Interviewer: A tyrosine on one of the target's helices stands out at this site, with the binder's hydrophobic side chains gathered around its ring. The target is a SiaC family regulatory phosphoprotein domain-containing protein from Bacteroidota.

Its sequence is: MKDLIIKETEKTPSVSLGTNGILKIEGRSIPEDAAKFFKPILDWTREFTAPEIRIDIKLEYFNTSSSKFILEMLRLIEGNPSNDNVLVNWFYEEGDLDVLESGQYFESIIGIPFKYIEYEEL

The starting minibinder, 64 residues long, is: SIDYVKDFDFDDPEELAFMVMFFGILSGRAKEMDKRLEAIRGGSKEALEEFKEAYNDYERRLTQ

Modelled complex:
Amino acid sequence: MKDLIIKETEKTPSVSLGTNGILKIEGRSIPEDAAKFFKPILDWTREFTAPEIRIDIKLEYFNTSSSKFILEMLRLIEGNPSNDNVLVNWFYEEGDLDVLESGQYFESIIGIPFKYIEYEEL
Amino acid sequence: SIDYVKDFDFDDPEELAFMVMFFGILSGRAKEMDKRLEAIRGGSKEALEEFKEAYNDYERRLTQ
């Protein structure tokens, strides 16, 4: 399998899913058709496994439909017995409590540890 | 009218809880959604329809 690279748009994030176990989703996620946008991501994730997995999620804002598919992606990774040492780095802008609380809610319902990383907008 | 909840499986209790609670976080209505989720789980069809209307209204405003 190959790395999956998706370029960002005004309404959709940059996506970089590395077969080396480094997965990144960054930007804004308010797609009009979230199922269509996330389908290749979920299909890739179903085939993916690695001995160490780091998932960097840096979304400055996203809609509830996107959150459903992000949860599904995380559950696919958690549920694959060939995966090990999985960590989510959840990035949030200083003062954006809604994004921080969103990450905390994800962590409360899945078995993957989260690390919360505050950043300042430059 | 656009039905933004058409892809939700409200018969799946985990998906129901996730969508209601996550909407509450993103919309700033988390405490209200705790109570609404309890009513929906208790079988209130009115609470479910009220959630669907609130969600569709919210998503419509995001696309405006």

How do they meet?

Designer: The structures, and the binding outcomes drawn from them, are computed rather than measured. The binder's first helix lays Phe18, Met21, Phe22 and Ile25 against that tyrosine, target Tyr105, while its third helix meets target Asn63, Thr64 and Ser65. Each variant is built on and compared with the template, the best design so far.

Interviewer: What does changing the binder's glutamate 59 to histidine do?

Designer: It ranks worse. Glutamate, on the third helix, rests against target Asn63. Histidine cannot be placed reliably, so the contacts leave the cause open.

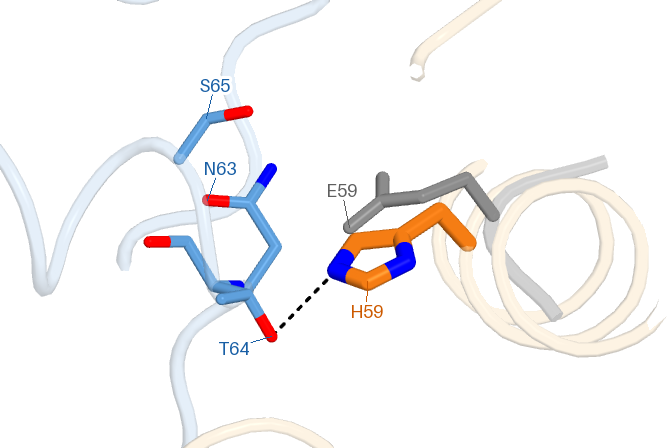
Glutamate 59 to histidine, with the old side chain gray, the new one orange, and target Asn63, Thr64 and Ser65 blue. Dashes in these pictures mark polar contacts in a single prediction; the text follows the consensus of the predictions, so the two can differ.

Interviewer: And next door, tyrosine 58 to arginine?

Designer: That ranks far better and becomes the template. Tyrosine has no consistent target contact, and arginine only grazes target Tyr61. However, binder Glu59 gains a hydrogen bond to target Ser65, so the benefit may be indirect.

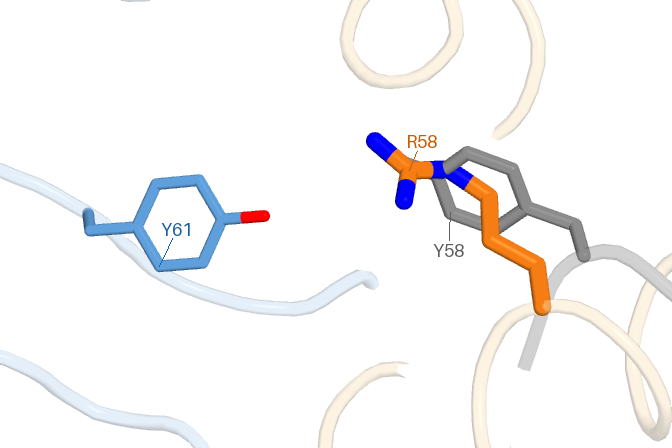
Tyrosine 58 to arginine, with target Tyr61.

Interviewer: What about leucine 62 to isoleucine, further along that helix?

Designer: It is expected to hurt. Both side chains lie against target Tyr61 and Asn63, so the contacts don't explain it. Isoleucine branches closer to the backbone, which may suit the helix less.

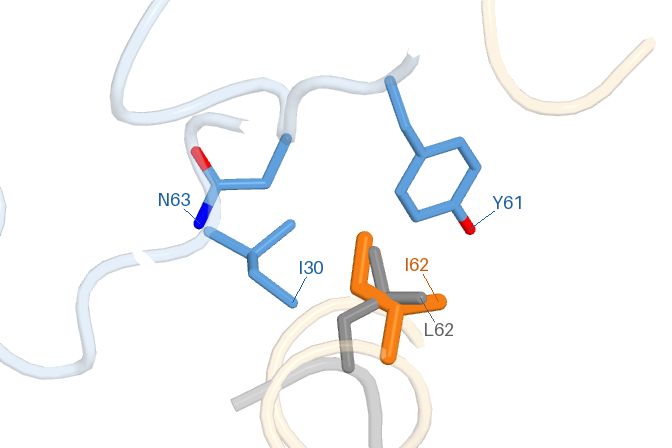
Leucine 62 to isoleucine, with target Ile30, Tyr61 and Asn63.

Interviewer: And leucine 62 to asparagine?

Designer: The predicted effect is strongly negative. Asparagine keeps contact with target Tyr61 and hydrogen-bonds to it, but loses Asn63. The polar bond apparently cannot make up for leucine's fit.

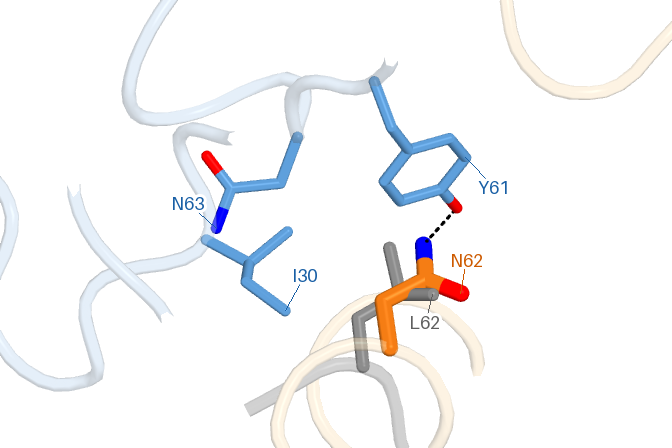
Leucine 62 to asparagine, with target Ile30, Tyr61 and Asn63.

Interviewer: On the first helix, how does phenylalanine 22 to methionine fare?

Designer: This variant is expected to be a much stronger binder, and it is the new template. Methionine keeps the ring's contacts with target Ser67, Ser102, Tyr105 and Phe106, trading Phe62 for Thr64, while binder Leu26 leaves target Asn63. A flexible hydrophobic chain may settle here more easily than a rigid ring.

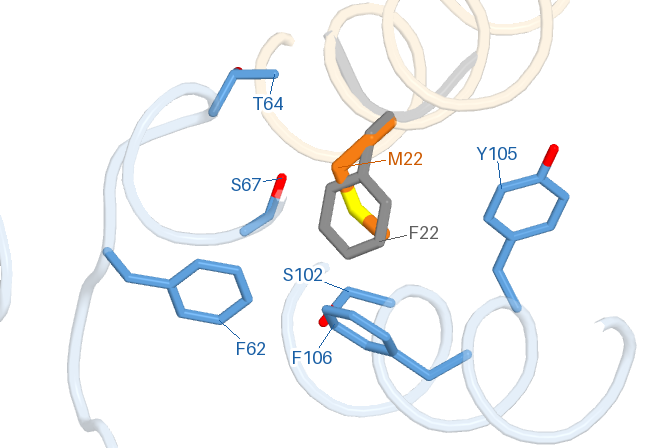
Phenylalanine 22 to methionine, with target Phe62, Thr64, Ser67, Ser102, Tyr105 and Phe106.

Interviewer: What of aspartate 7 to asparagine, in the binder's opening loop?

Designer: It ranks about the same, so aspartate stays. A backbone hydrogen bond to target Lys68 gives way to glancing contact with Ala35 and Lys68, suggesting that the bond matters little.

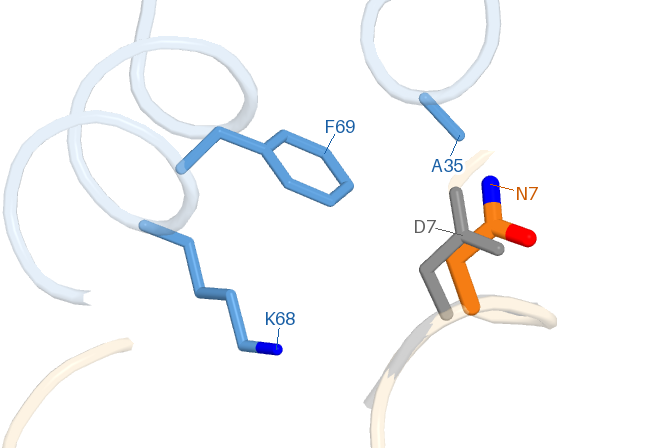
Aspartate 7 to asparagine, with target Ala35, Lys68 and Phe69.

Interviewer: How about glutamate 59 to glutamine?

Designer: It is expected to hurt considerably. In this template, glutamate hydrogen-bonds to target Asn63, Ser65 and the Thr64 backbone. Glutamine merely leans on Asn63, and binder Ile2, Leu26 and Tyr55 also lose interactions. Since the shapes are similar, the charged carboxylate probably matters as a hydrogen-bond acceptor.

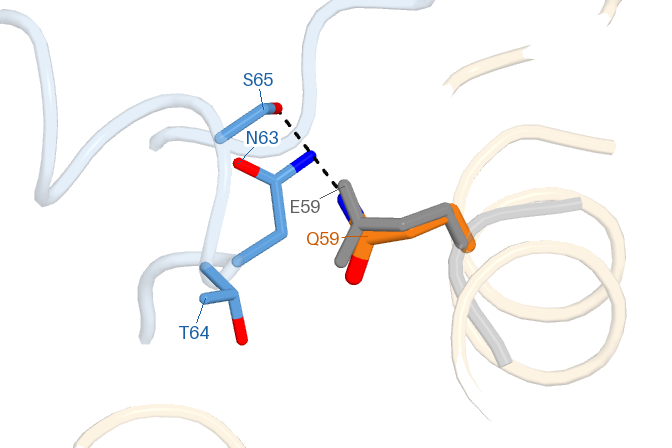
Glutamate 59 to glutamine, with target Asn63, Thr64 and Ser65.

Interviewer: And methionine 19 to phenylalanine, on the first helix?

Designer: That ranks far worse. Methionine spans target Thr64 and Lys68, whereas phenylalanine meets only Lys68. The ring may be too stiff to follow that surface.

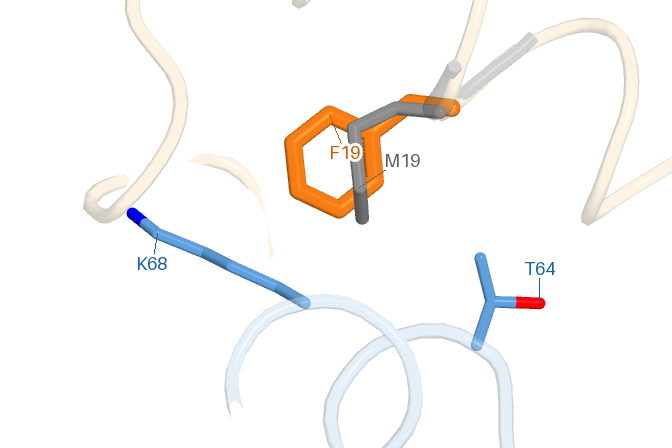
Methionine 19 to phenylalanine, with target Thr64 and Lys68.

Interviewer: What happens with isoleucine 25 to arginine, on the same helix?

Designer: The variant is expected to be a much weaker binder. Isoleucine nestles against target Glu101, Ser102 and Tyr105. Arginine exchanges that for a salt bridge with Glu101, and contacts shift elsewhere, with binder Phe18 leaving target Lys68. Close packing seems worth more here than a charge pair.

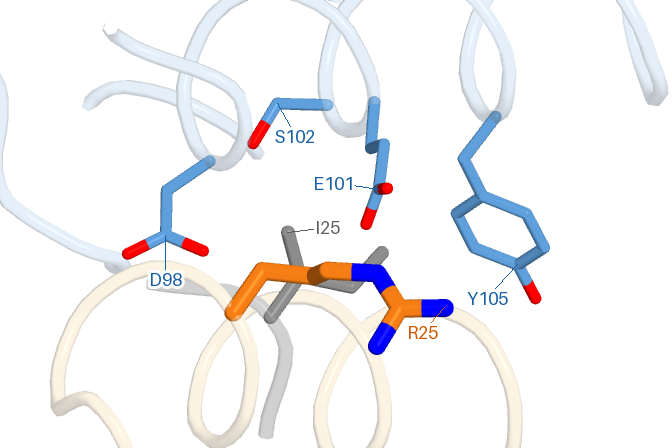
Isoleucine 25 to arginine, with target Asp98, Glu101, Ser102 and Tyr105.

Interviewer: And methionine 22 to tyrosine?

Designer: The predicted effect is large and negative. Methionine fits among target residues including Ser67, Tyr105 and Phe106, but tyrosine's placement is uncertain. Burying a bulky ring and its hydroxyl could be costly, though no contacts confirm this.

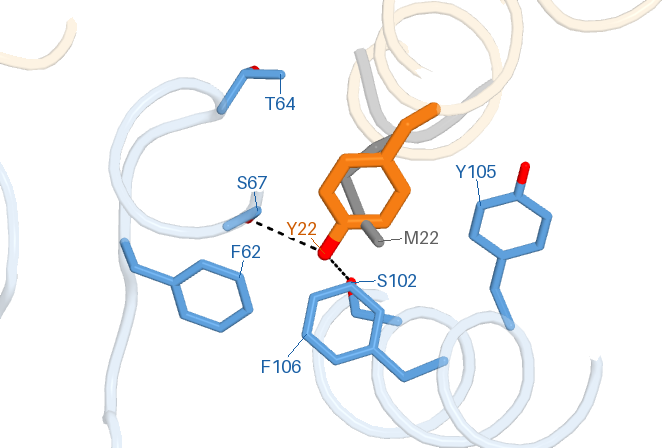
Methionine 22 to tyrosine, with target Phe62, Thr64, Ser67, Ser102, Tyr105 and Phe106.

Interviewer: On the third helix, what about tyrosine 55 to isoleucine?

Designer: It ranks worse. Tyrosine covers target Thr64 and hydrogen-bonds to Ser65, while isoleucine hardly reaches Thr64. Binder Met22 and Leu26 lose Thr64 too. Gains elsewhere, including a salt bridge from binder Lys6 to target Asp33, apparently don't compensate.

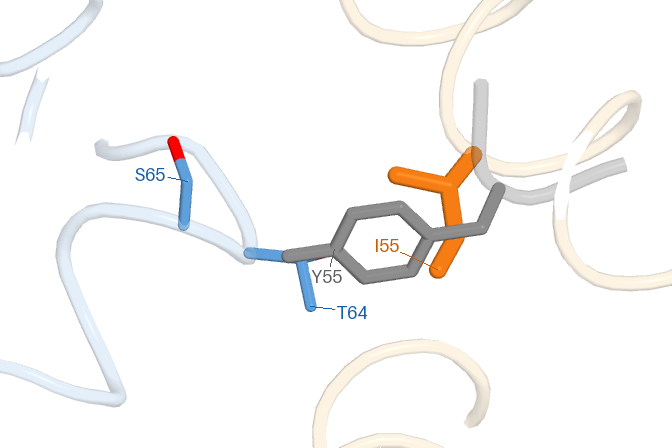
Tyrosine 55 to isoleucine, with target Thr64 and Ser65.

Interviewer: How does glutamate 59 to aspartate compare?

Designer: It ranks far worse. Aspartate keeps the charge but only skims target Asn63, Thr64 and Ser65, without glutamate's hydrogen bonds. Being one carbon shorter, it probably lacks the reach.

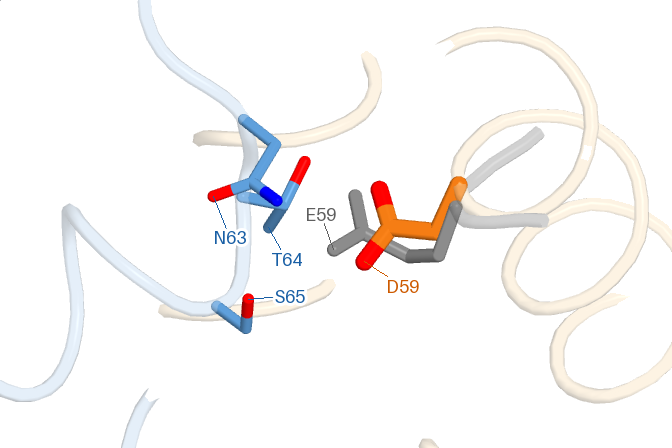
Glutamate 59 to aspartate, with target Asn63, Thr64 and Ser65.

Interviewer: And glutamate 59 to tyrosine?

Designer: This replacement is expected to hurt greatly. Tyrosine still touches target Asn63, but its hydrogen bonds go to the backbone of Pro31 and Glu32, and binder Thr63 loses Pro31. Those bonds seem a poor substitute for glutamate's network.

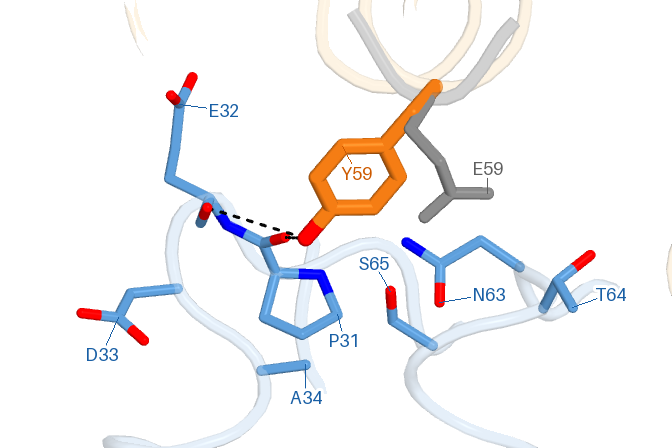
Glutamate 59 to tyrosine, with target Pro31, Glu32, Asn63, Thr64 and Ser65.

Interviewer: What does methionine 19 to proline do?

Designer: The predicted effect is strongly negative. Methionine's packing against target Thr64 and Lys68 shrinks to a faint touch on Thr64. Proline also lacks a backbone amide hydrogen and may distort the helix.

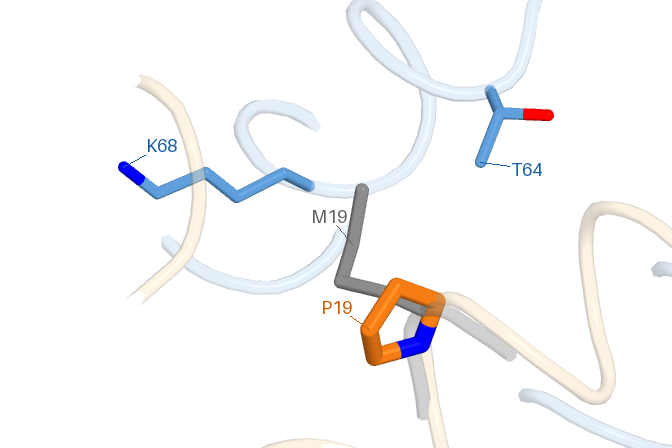
Methionine 19 to proline, with target Thr64 and Lys68.

Interviewer: And alanine 39 to glutamate, on the second helix?

Designer: The predicted effect is neutral, and the template keeps alanine. Neither residue makes lasting contact with the target, which probably explains why the charge is tolerated.

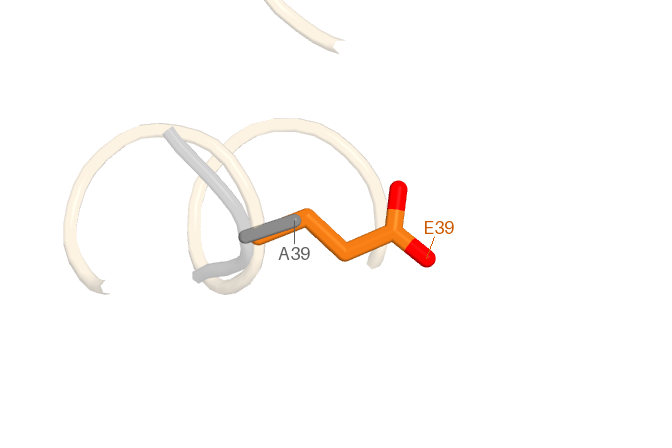
Alanine 39 to glutamate, with no target residue near enough to draw.

Interviewer: What about tyrosine 55 to phenylalanine?

Designer: It is expected to help, and it joins the template. The hydrogen bonds to target Ser65 go, but the ring stays on Thr64. Binder Phe8 and Glu15 gain packing against target Phe69 and Lys68 respectively, while binder Leu26 loses Thr64. Taken with isoleucine's result, this suggests that the ring matters and the hydroxyl is dispensable.

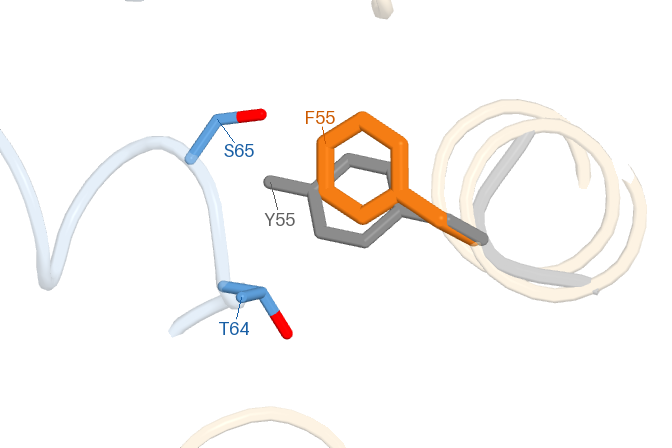
Tyrosine 55 to phenylalanine, with target Thr64 and Ser65.

Interviewer: How does aspartate 7 to proline fare?

Designer: It ranks far worse. Aspartate now sits near the similarly charged target Asp33, whereas proline just brushes Lys68. Binder Phe8 loses target Ser65 and Phe69, and binder Phe18 loses Lys68. Proline's restricted backbone may pull the loop out of position.

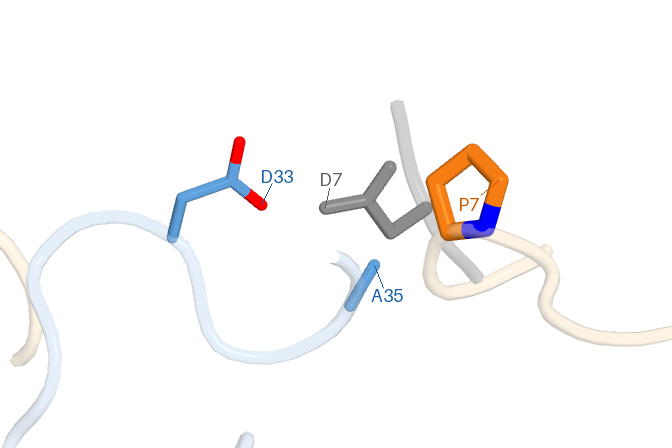
Aspartate 7 to proline, with target Asp33 and Ala35.

Interviewer: And aspartate 7 to serine?

Designer: It ranks about level, leaving the template unchanged. Serine removes the negative charge near target Asp33 and makes no stable contact, so that repulsion seems to cost little.

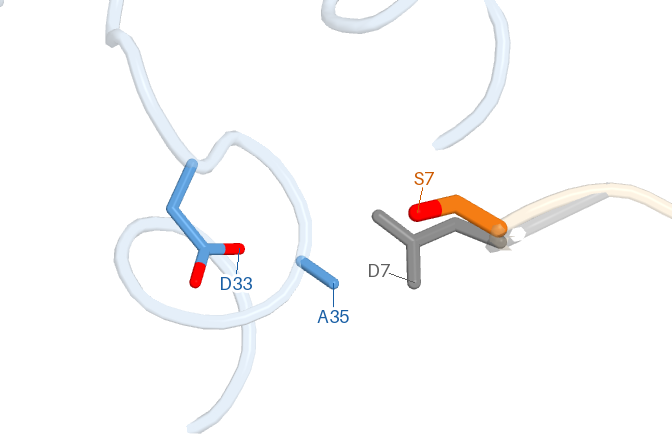
Aspartate 7 to serine, with target Asp33 and Ala35.

Interviewer: Which design ranks best overall?

Designer: The one combining tyrosine 58 to arginine, phenylalanine 22 to methionine and tyrosine 55 to phenylalanine. It ranks far better than the start, and its interface is predicted with confidence.

Its sequence is: SIDYVKDFDFDDPEELAFMVMMFGILSGRAKEMDKRLEAIRGGSKEALEEFKEAFNDRERRLTQ

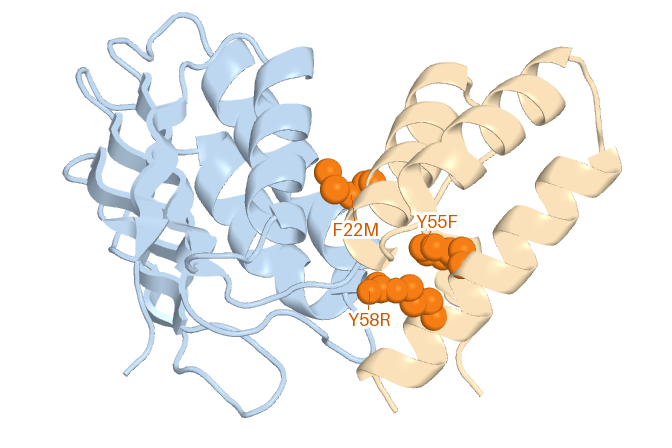
The whole final complex, with the target pale blue, the binder pale orange and side chains that differ from the start as orange spheres.

Interviewer: So what does this target want from a binder?

Designer: On the first helix, the predictions favor hydrophobic side chains of particular shapes: Met19 across target Thr64 and Lys68, flexible Met22 beside target Tyr105 and Phe106, and Ile25 against Tyr105. Binder Phe18 and Met21 extend that face, and Glu15 forms a salt bridge with target Lys68, though no variant tests those positions.

On the third helix, they favor Glu59, which seems to need both its length and its charge to engage target Asn63, Thr64 and Ser65. Around it they prefer Phe55 on target Thr64, Leu62 on target Asn63, and Arg58, perhaps as indirect support.

They disfavor aromatic rings at binder positions 19 and 22, proline at 7 or 19, and trading packing for a polar interaction at 25 or 62. There is more freedom at position 7, which tolerates small polar residues, and at 39, which accepts a negative charge away from the interface.